The target is a SnoaL-like domain-containing protein from Helotiales.

Target sequence: MAASKNNHTLETLWKHMSTLSPTTPLGTLTEITTFFAPTGSFYLHGMTQGPSTSHASLITTLQTLQTYWKIVERKLVTHVEGEDGTIVNAMSNKLLILGKEVNGFAECEVVRFDEDARIKEYLLYCDAAAVKEAFAQKAVEEEE

Starting minibinder: RRRRRRRRRRRALERLKRRLLREFKEEQEANGQLSPAQFAQFKQFVEDIIQDIIDEIDDELED

A model of the two together, with the target as the first chain:
Amino acid sequence: MAASKNNHTLETLWKHMSTLSPTTPLGTLTEITTFFAPTGSFYLHGMTQGPSTSHASLITTLQTLQTYWKIVERKLVTHVEGEDGTIVNAMSNKLLILGKEVNGFAECEVVRFDEDARIKEYLLYCDAAAVKEAFAQKAVEEEE
Amino acid sequence: RRRRRRRRRRRALERLKRRLLREFKEEQEANGQLSPAQFAQFKQFVEDIIQDIIDEIDDELED
Repeated sequence: MAASKNNHTLETLWKHMSTLSPTTPLGTLTEITTFFAPTGSFYLHGMTQGPSTSHASLITTLQTLQTYWKIVERKLVTHVEGEDGTIVNAMSNKLLILGKEVNGFAECEVVRFDEDARIKEYLLYCDAAAVKEAFAQKAVEEEE
Repeated sequence: RRRRRRRRRRRALERLKRRLLREFKEEQEANGQLSPAQFAQFKQFVEDIIQDIIDEIDDELED
């Protein structure tokens, strides 16, 4: 089955996300925003208080994310594309959180697109406990 | 003794928060990217996640 335009957008987004670091140039972050509709939302459910809903707020959210989060390996467990073009990916990812490895991190993204295959809504669901645990472990290392 | 270890963890989390805020500011200033809005969002994120962990510790202490 041929890959859809929507899936191409999402996979291209992830290629860019995999390059994020605390020193990511603003131009790279700006390029990421071009994968989103102008009011496209990006919401890390369970991690943030609410979604970003503009390109400017998305850049700010990415700048925050890149200071603590790095993806080392993205592994798709289940991929579904609905008749309306919605993509759901269940993933088991390897992350670095403050430099601490988090393996087998279960996440699910639900992504809706506009007619130009730009992201209209990006929702990420995860249990933040592993992220919080990495923060707590980092704090313990510094007690010494 | 369990409560003392949890209180130590709370203080360690507060120190981590302060370090992360300092490091973020220094890194973004070095990159010429720092703005008050960016710092405020990062600060809110770190405070929220650290506070969630602290709240979980406090709930355990009430047992």

Every structure and binding outcome here comes from computation rather than experiment.

## Variant 1: L20R

Binder L20, in the first helix, rests against target F135. What happens when it becomes arginine?

The ranking hardly moves, and the starting design remains the parent. The variant cannot be placed reliably on the target, so contacts offer no explanation.

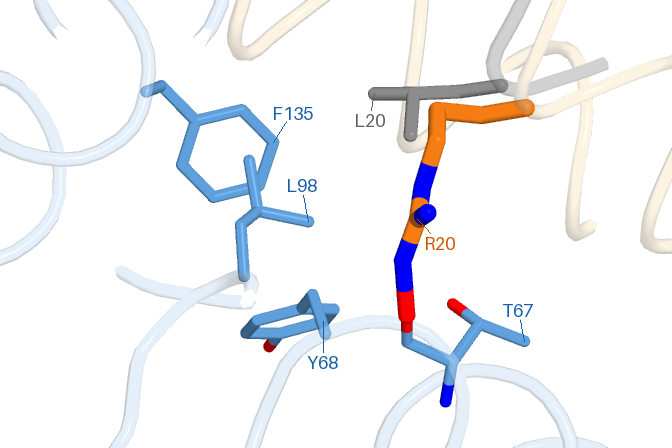
L20R near target T67, Y68, L98 and F135, with the old side chain gray, the new one orange and target residues blue. These views use one predicted model apiece and draw its polar contacts as dashes; the discussion ignores those that don't recur across predictions.

## Variant 2: E56D

In the binder's second helix, E56 forms a salt bridge with target K132. Does a shorter acid change anything?

E56D ranks about the same and is not kept. Aspartate still pairs with K132, suggesting that either length serves.

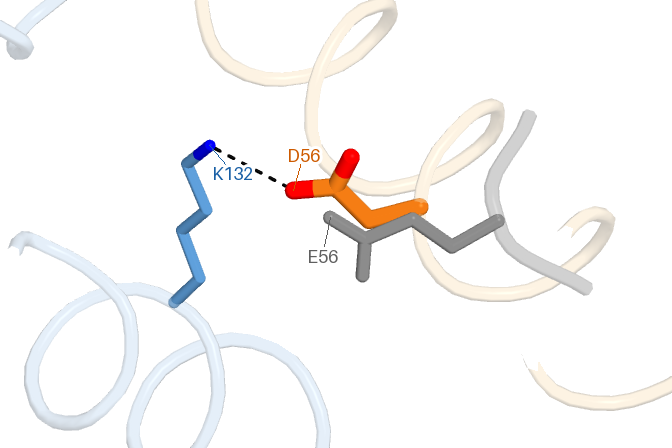
E56D beside target K132.

## Variant 3: E27R

First-helix E27 only grazes target T23. What does reversing its charge do?

This variant ranks far higher and becomes the parent. R27 lies against target P22 and hydrogen-bonds to its backbone and to target T67. Arginine's reach and hydrogen-bond donors probably engage groups that glutamate could not.

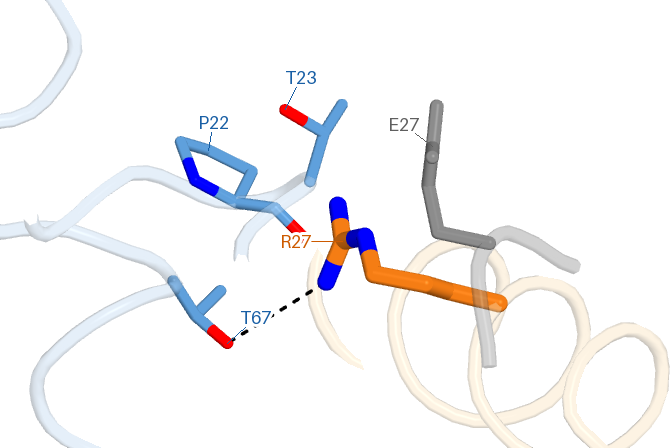
E27R with target P22, T23 and T67.

## Variant 4: Q41N

Second-helix Q41 touches target T60 and hydrogen-bonds to target T61. How does a shorter amide fare?

It ranks higher, so Q41N is carried forward. N41 keeps the T60 contact but bonds to target T64, which may better suit its length. Elsewhere, binder Q38 gains packing against target Q63, while binder R8 loses its packing against target E143.

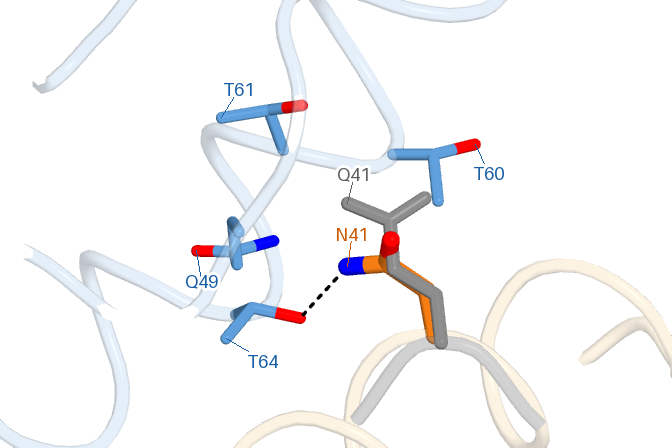
Q41N among target Q49, T60, T61 and T64.

## Variant 5: R19E

First-helix R19 makes a salt bridge with target E142. What if it becomes an acid too?

The variant ranks level with the parent, which stays. E19 finds no lasting partner, and binder L20 loses contact with target L98. The bridge apparently contributes little.

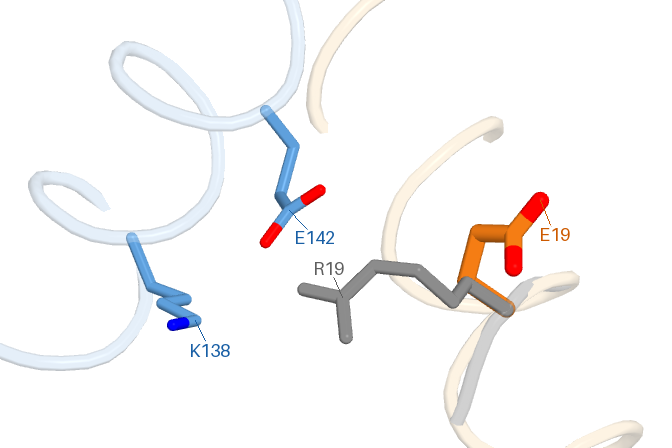
R19E near target K138 and E142.

## Variant 6: F45L

Second-helix F45 contacts target M47, Q49, T64, Y68 and F135. How does the smaller leucine compare?

F45L ranks far lower and is dropped. Its modelled placement is uncertain, leaving the cause unresolved.

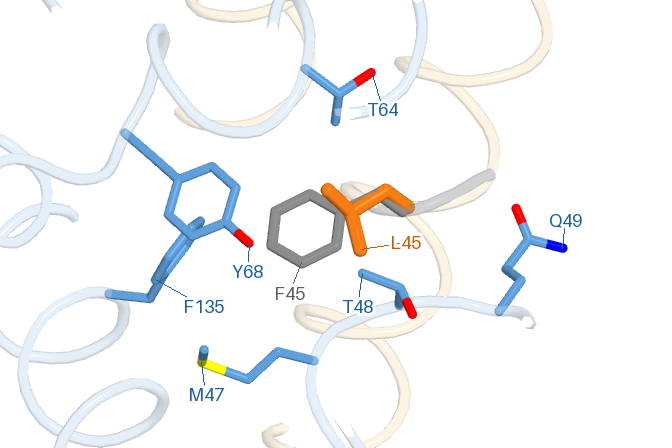
F45L with target M47, T48, Q49, T64, Y68 and F135.

## Variant 7: R19H

The parent's R19 still pairs with target E142. What does histidine do here?

The ranking is essentially unchanged, and arginine stays. H19 makes no consistent contact, while binder E56 gains packing against target K132. Again, the R19 bridge looks dispensable.

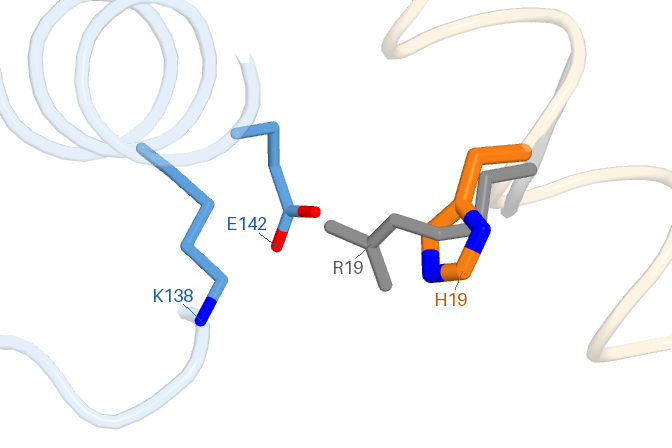
R19H near target K138 and E142.

## Variant 8: D52S

Second-helix D52 just brushes target T48 and K132. Does a small, neutral serine make a difference?

D52S ranks alongside the parent and is not adopted. Serine hydrogen-bonds to K132, while binder R19 now sits near the like-charged target K138. These effects may cancel, or both may be small.

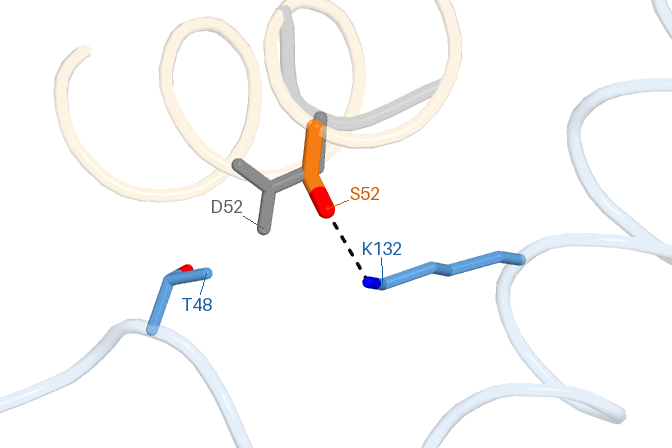
D52S beside target T48 and K132.

## Variant 9: L20K

Binder L20 now nestles against target L98 and F135. What follows from substituting lysine?

The variant ranks far lower, so leucine stays. K20 only skims L98, suggesting a cost from lost hydrophobic packing. Arginine made little difference here, but in an earlier parent that perhaps had less to lose.

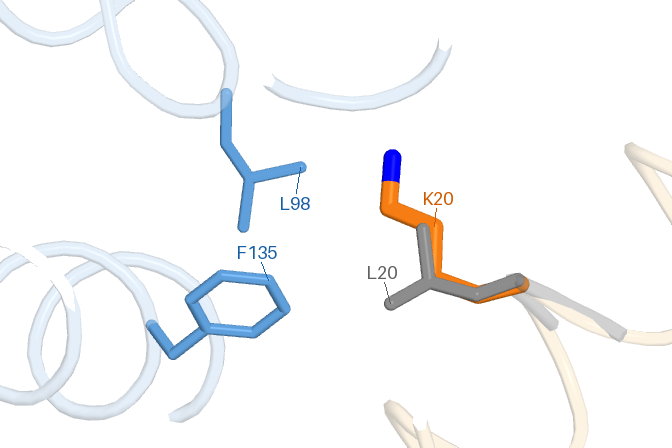
L20K with target L98 and F135.

## Variant 10: I53Y

Second-helix I53 leans on target K132. How does an aromatic tyrosine fare?

Ranking far lower, I53Y is discarded. No dependable bound arrangement emerges, so crowding by the larger ring is only a guess.

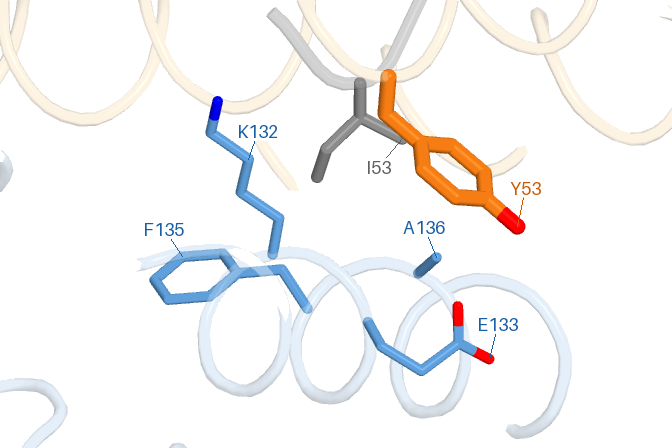
I53Y near target K132, E133, F135 and A136.

## Variant 11: F45V

Binder F45 still spans target M47, Q49, T64, Y68 and F135. What about valine?

F45V ranks higher and becomes the parent. V45 touches target Q49 and T64, and its backbone hydrogen-bonds to target T48. Binder Q44 now bonds to the T48 backbone, and binder I49 gains packing against T48 while losing target K132. Binder L20 loses target F135.

Valine may let the helix settle against the target's T48 loop. Since leucine ranked far lower, the particular shape seems to matter, beyond simply being smaller than phenylalanine.

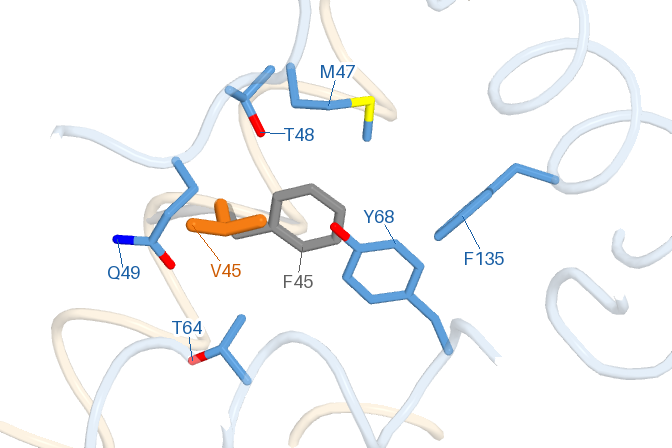
F45V with target M47, T48, Q49, T64, Y68 and F135.

## Variant 12: Q38L/D52E

In the second helix, Q38 touches and hydrogen-bonds to target Q63, while D52 scarcely reaches target T48 and K132. What do leucine at 38 and glutamate at 52 do together?

The pair ranks higher, and both are kept. L38 packs against target T60 and Q63, and E52 forms a salt bridge with K132. Binder F24 also gains contact with target T67, and binder Q33 bonds to Q63. Nonpolar packing, the longer acid or both could be responsible, as neither substitution is tested alone.

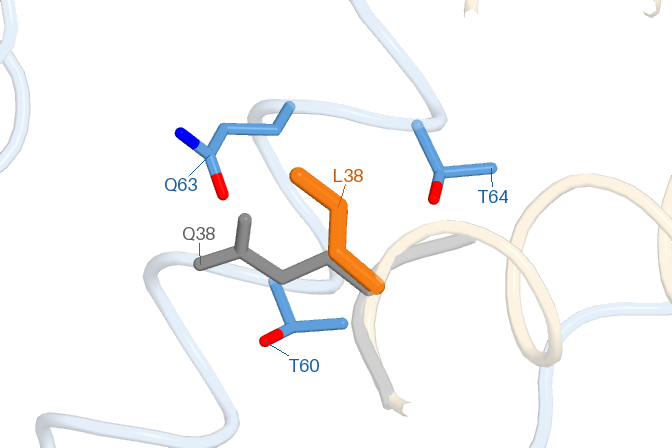
Q38L beside target T60, Q63 and T64.

## Variant 13: L20P

In this parent, L20 contacts target L98. What happens with proline?

L20P ranks far lower and is set aside. P20 holds no stable contact. Binder R9, A12 and L13 gain contacts with target E133, V140 and A136, respectively, while binder L16, Q33 and N41 lose theirs with target K138, Q63 and Q49. Proline lacks the backbone hydrogen-bond donor a helix needs, so it probably distorts the first helix as well as removing leucine's packing.

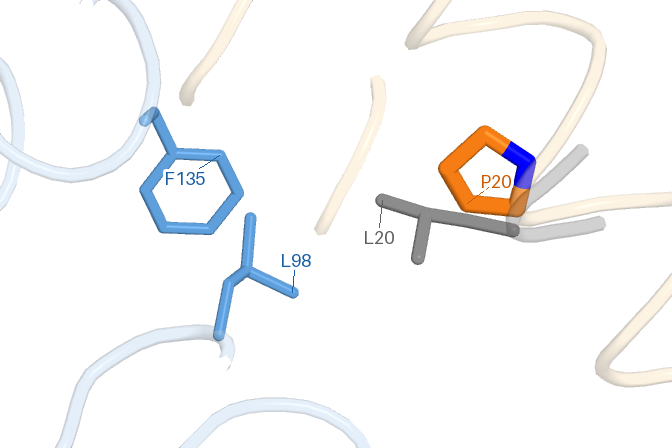
L20P with target L98 and F135.

## Variant 14: R1S

R1, in the loop at the binder's tip, has no regular target partner. Does serine alter the ranking?

It ranks much the same, and the parent stands. S1 also makes no persistent contact, which likely explains the indifference.

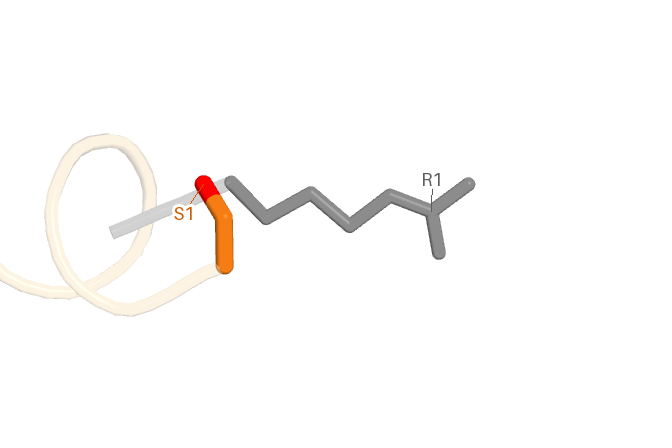
R1S, with no target residue close enough to draw.

## Variant 15: A12Q

First-helix A12 sits against target A139 and E143. What comes of a longer, polar glutamine?

The ranking holds steady, and alanine is retained. Q12 keeps both contacts, reaches target V140 and hydrogen-bonds to E143. The cost of ordering a flexible side chain may offset these additions.

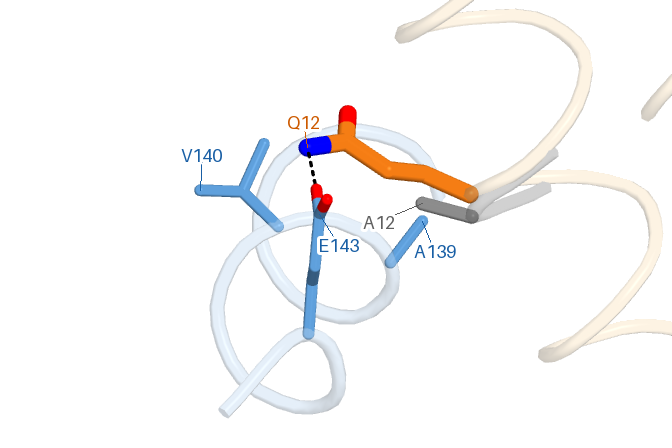
A12Q near target A139, V140 and E143.

## Variant 16: L16F/N41H

First-helix L16 contacts target F135, K138 and A139. Binder N41 touches target T60 and hydrogen-bonds to target Q49 and T64. How do rings at both positions fare?

The variant ranks lower, and neither substitution is kept. F16 loses F135 but adds target L98 and E142, while H41 touches T60 and T64 without either hydrogen bond. Binder V45, D48 and E52 gain contacts, whereas binder A12, L20 and Q44 lose some. The missing hydrogen bonds or the bulkier F16 may be to blame, but their effects cannot be separated.

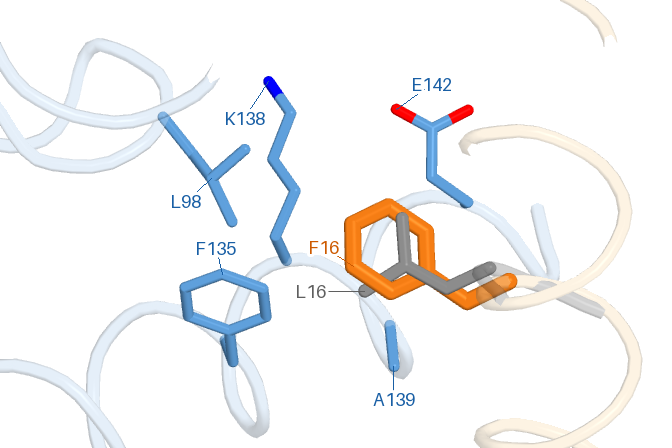
L16F among target L98, F135, K138, A139 and E142.

## What the predictions favor

The best design is variant 12, which carries E27R/Q38L/Q41N/F45V/D52E and ranks far higher than the start, with a confidently predicted interface.

Final sequence: RRRRRRRRRRRALERLKRRLLREFKERQEANGQLSPALFANFKQVVEDIIQEIIDEIDDELED

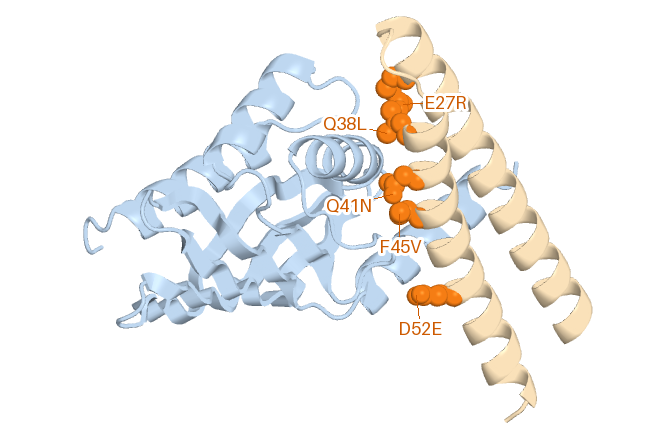
The final complex, with the target pale blue, the binder pale orange and side chains that differ from the start as orange spheres.

On the binder's first helix, the predictions favor arginine at 27, reaching target P22, and leucine at 20, against target L98. Nonpolar A12, L13 and L16 cover the target helix around A139.

On the second helix, they favor a short amide at 41, bonding to target Q49 and T64, and a compact valine at 45 beside the target's T48 loop. Binder F42 and I49 add nonpolar packing. Target K132 is met by binder I53 and acids at 52 and 56, with glutamate at 52 and leucine at 38 supported only as a pair.

Binder positions 1, 12 and 19 tolerate the substitutions tried, and an extra contact alone does not ensure a higher rank. The predictions argue against lysine or proline at 20, leucine at 45, tyrosine at 53 and the L16F/N41H combination.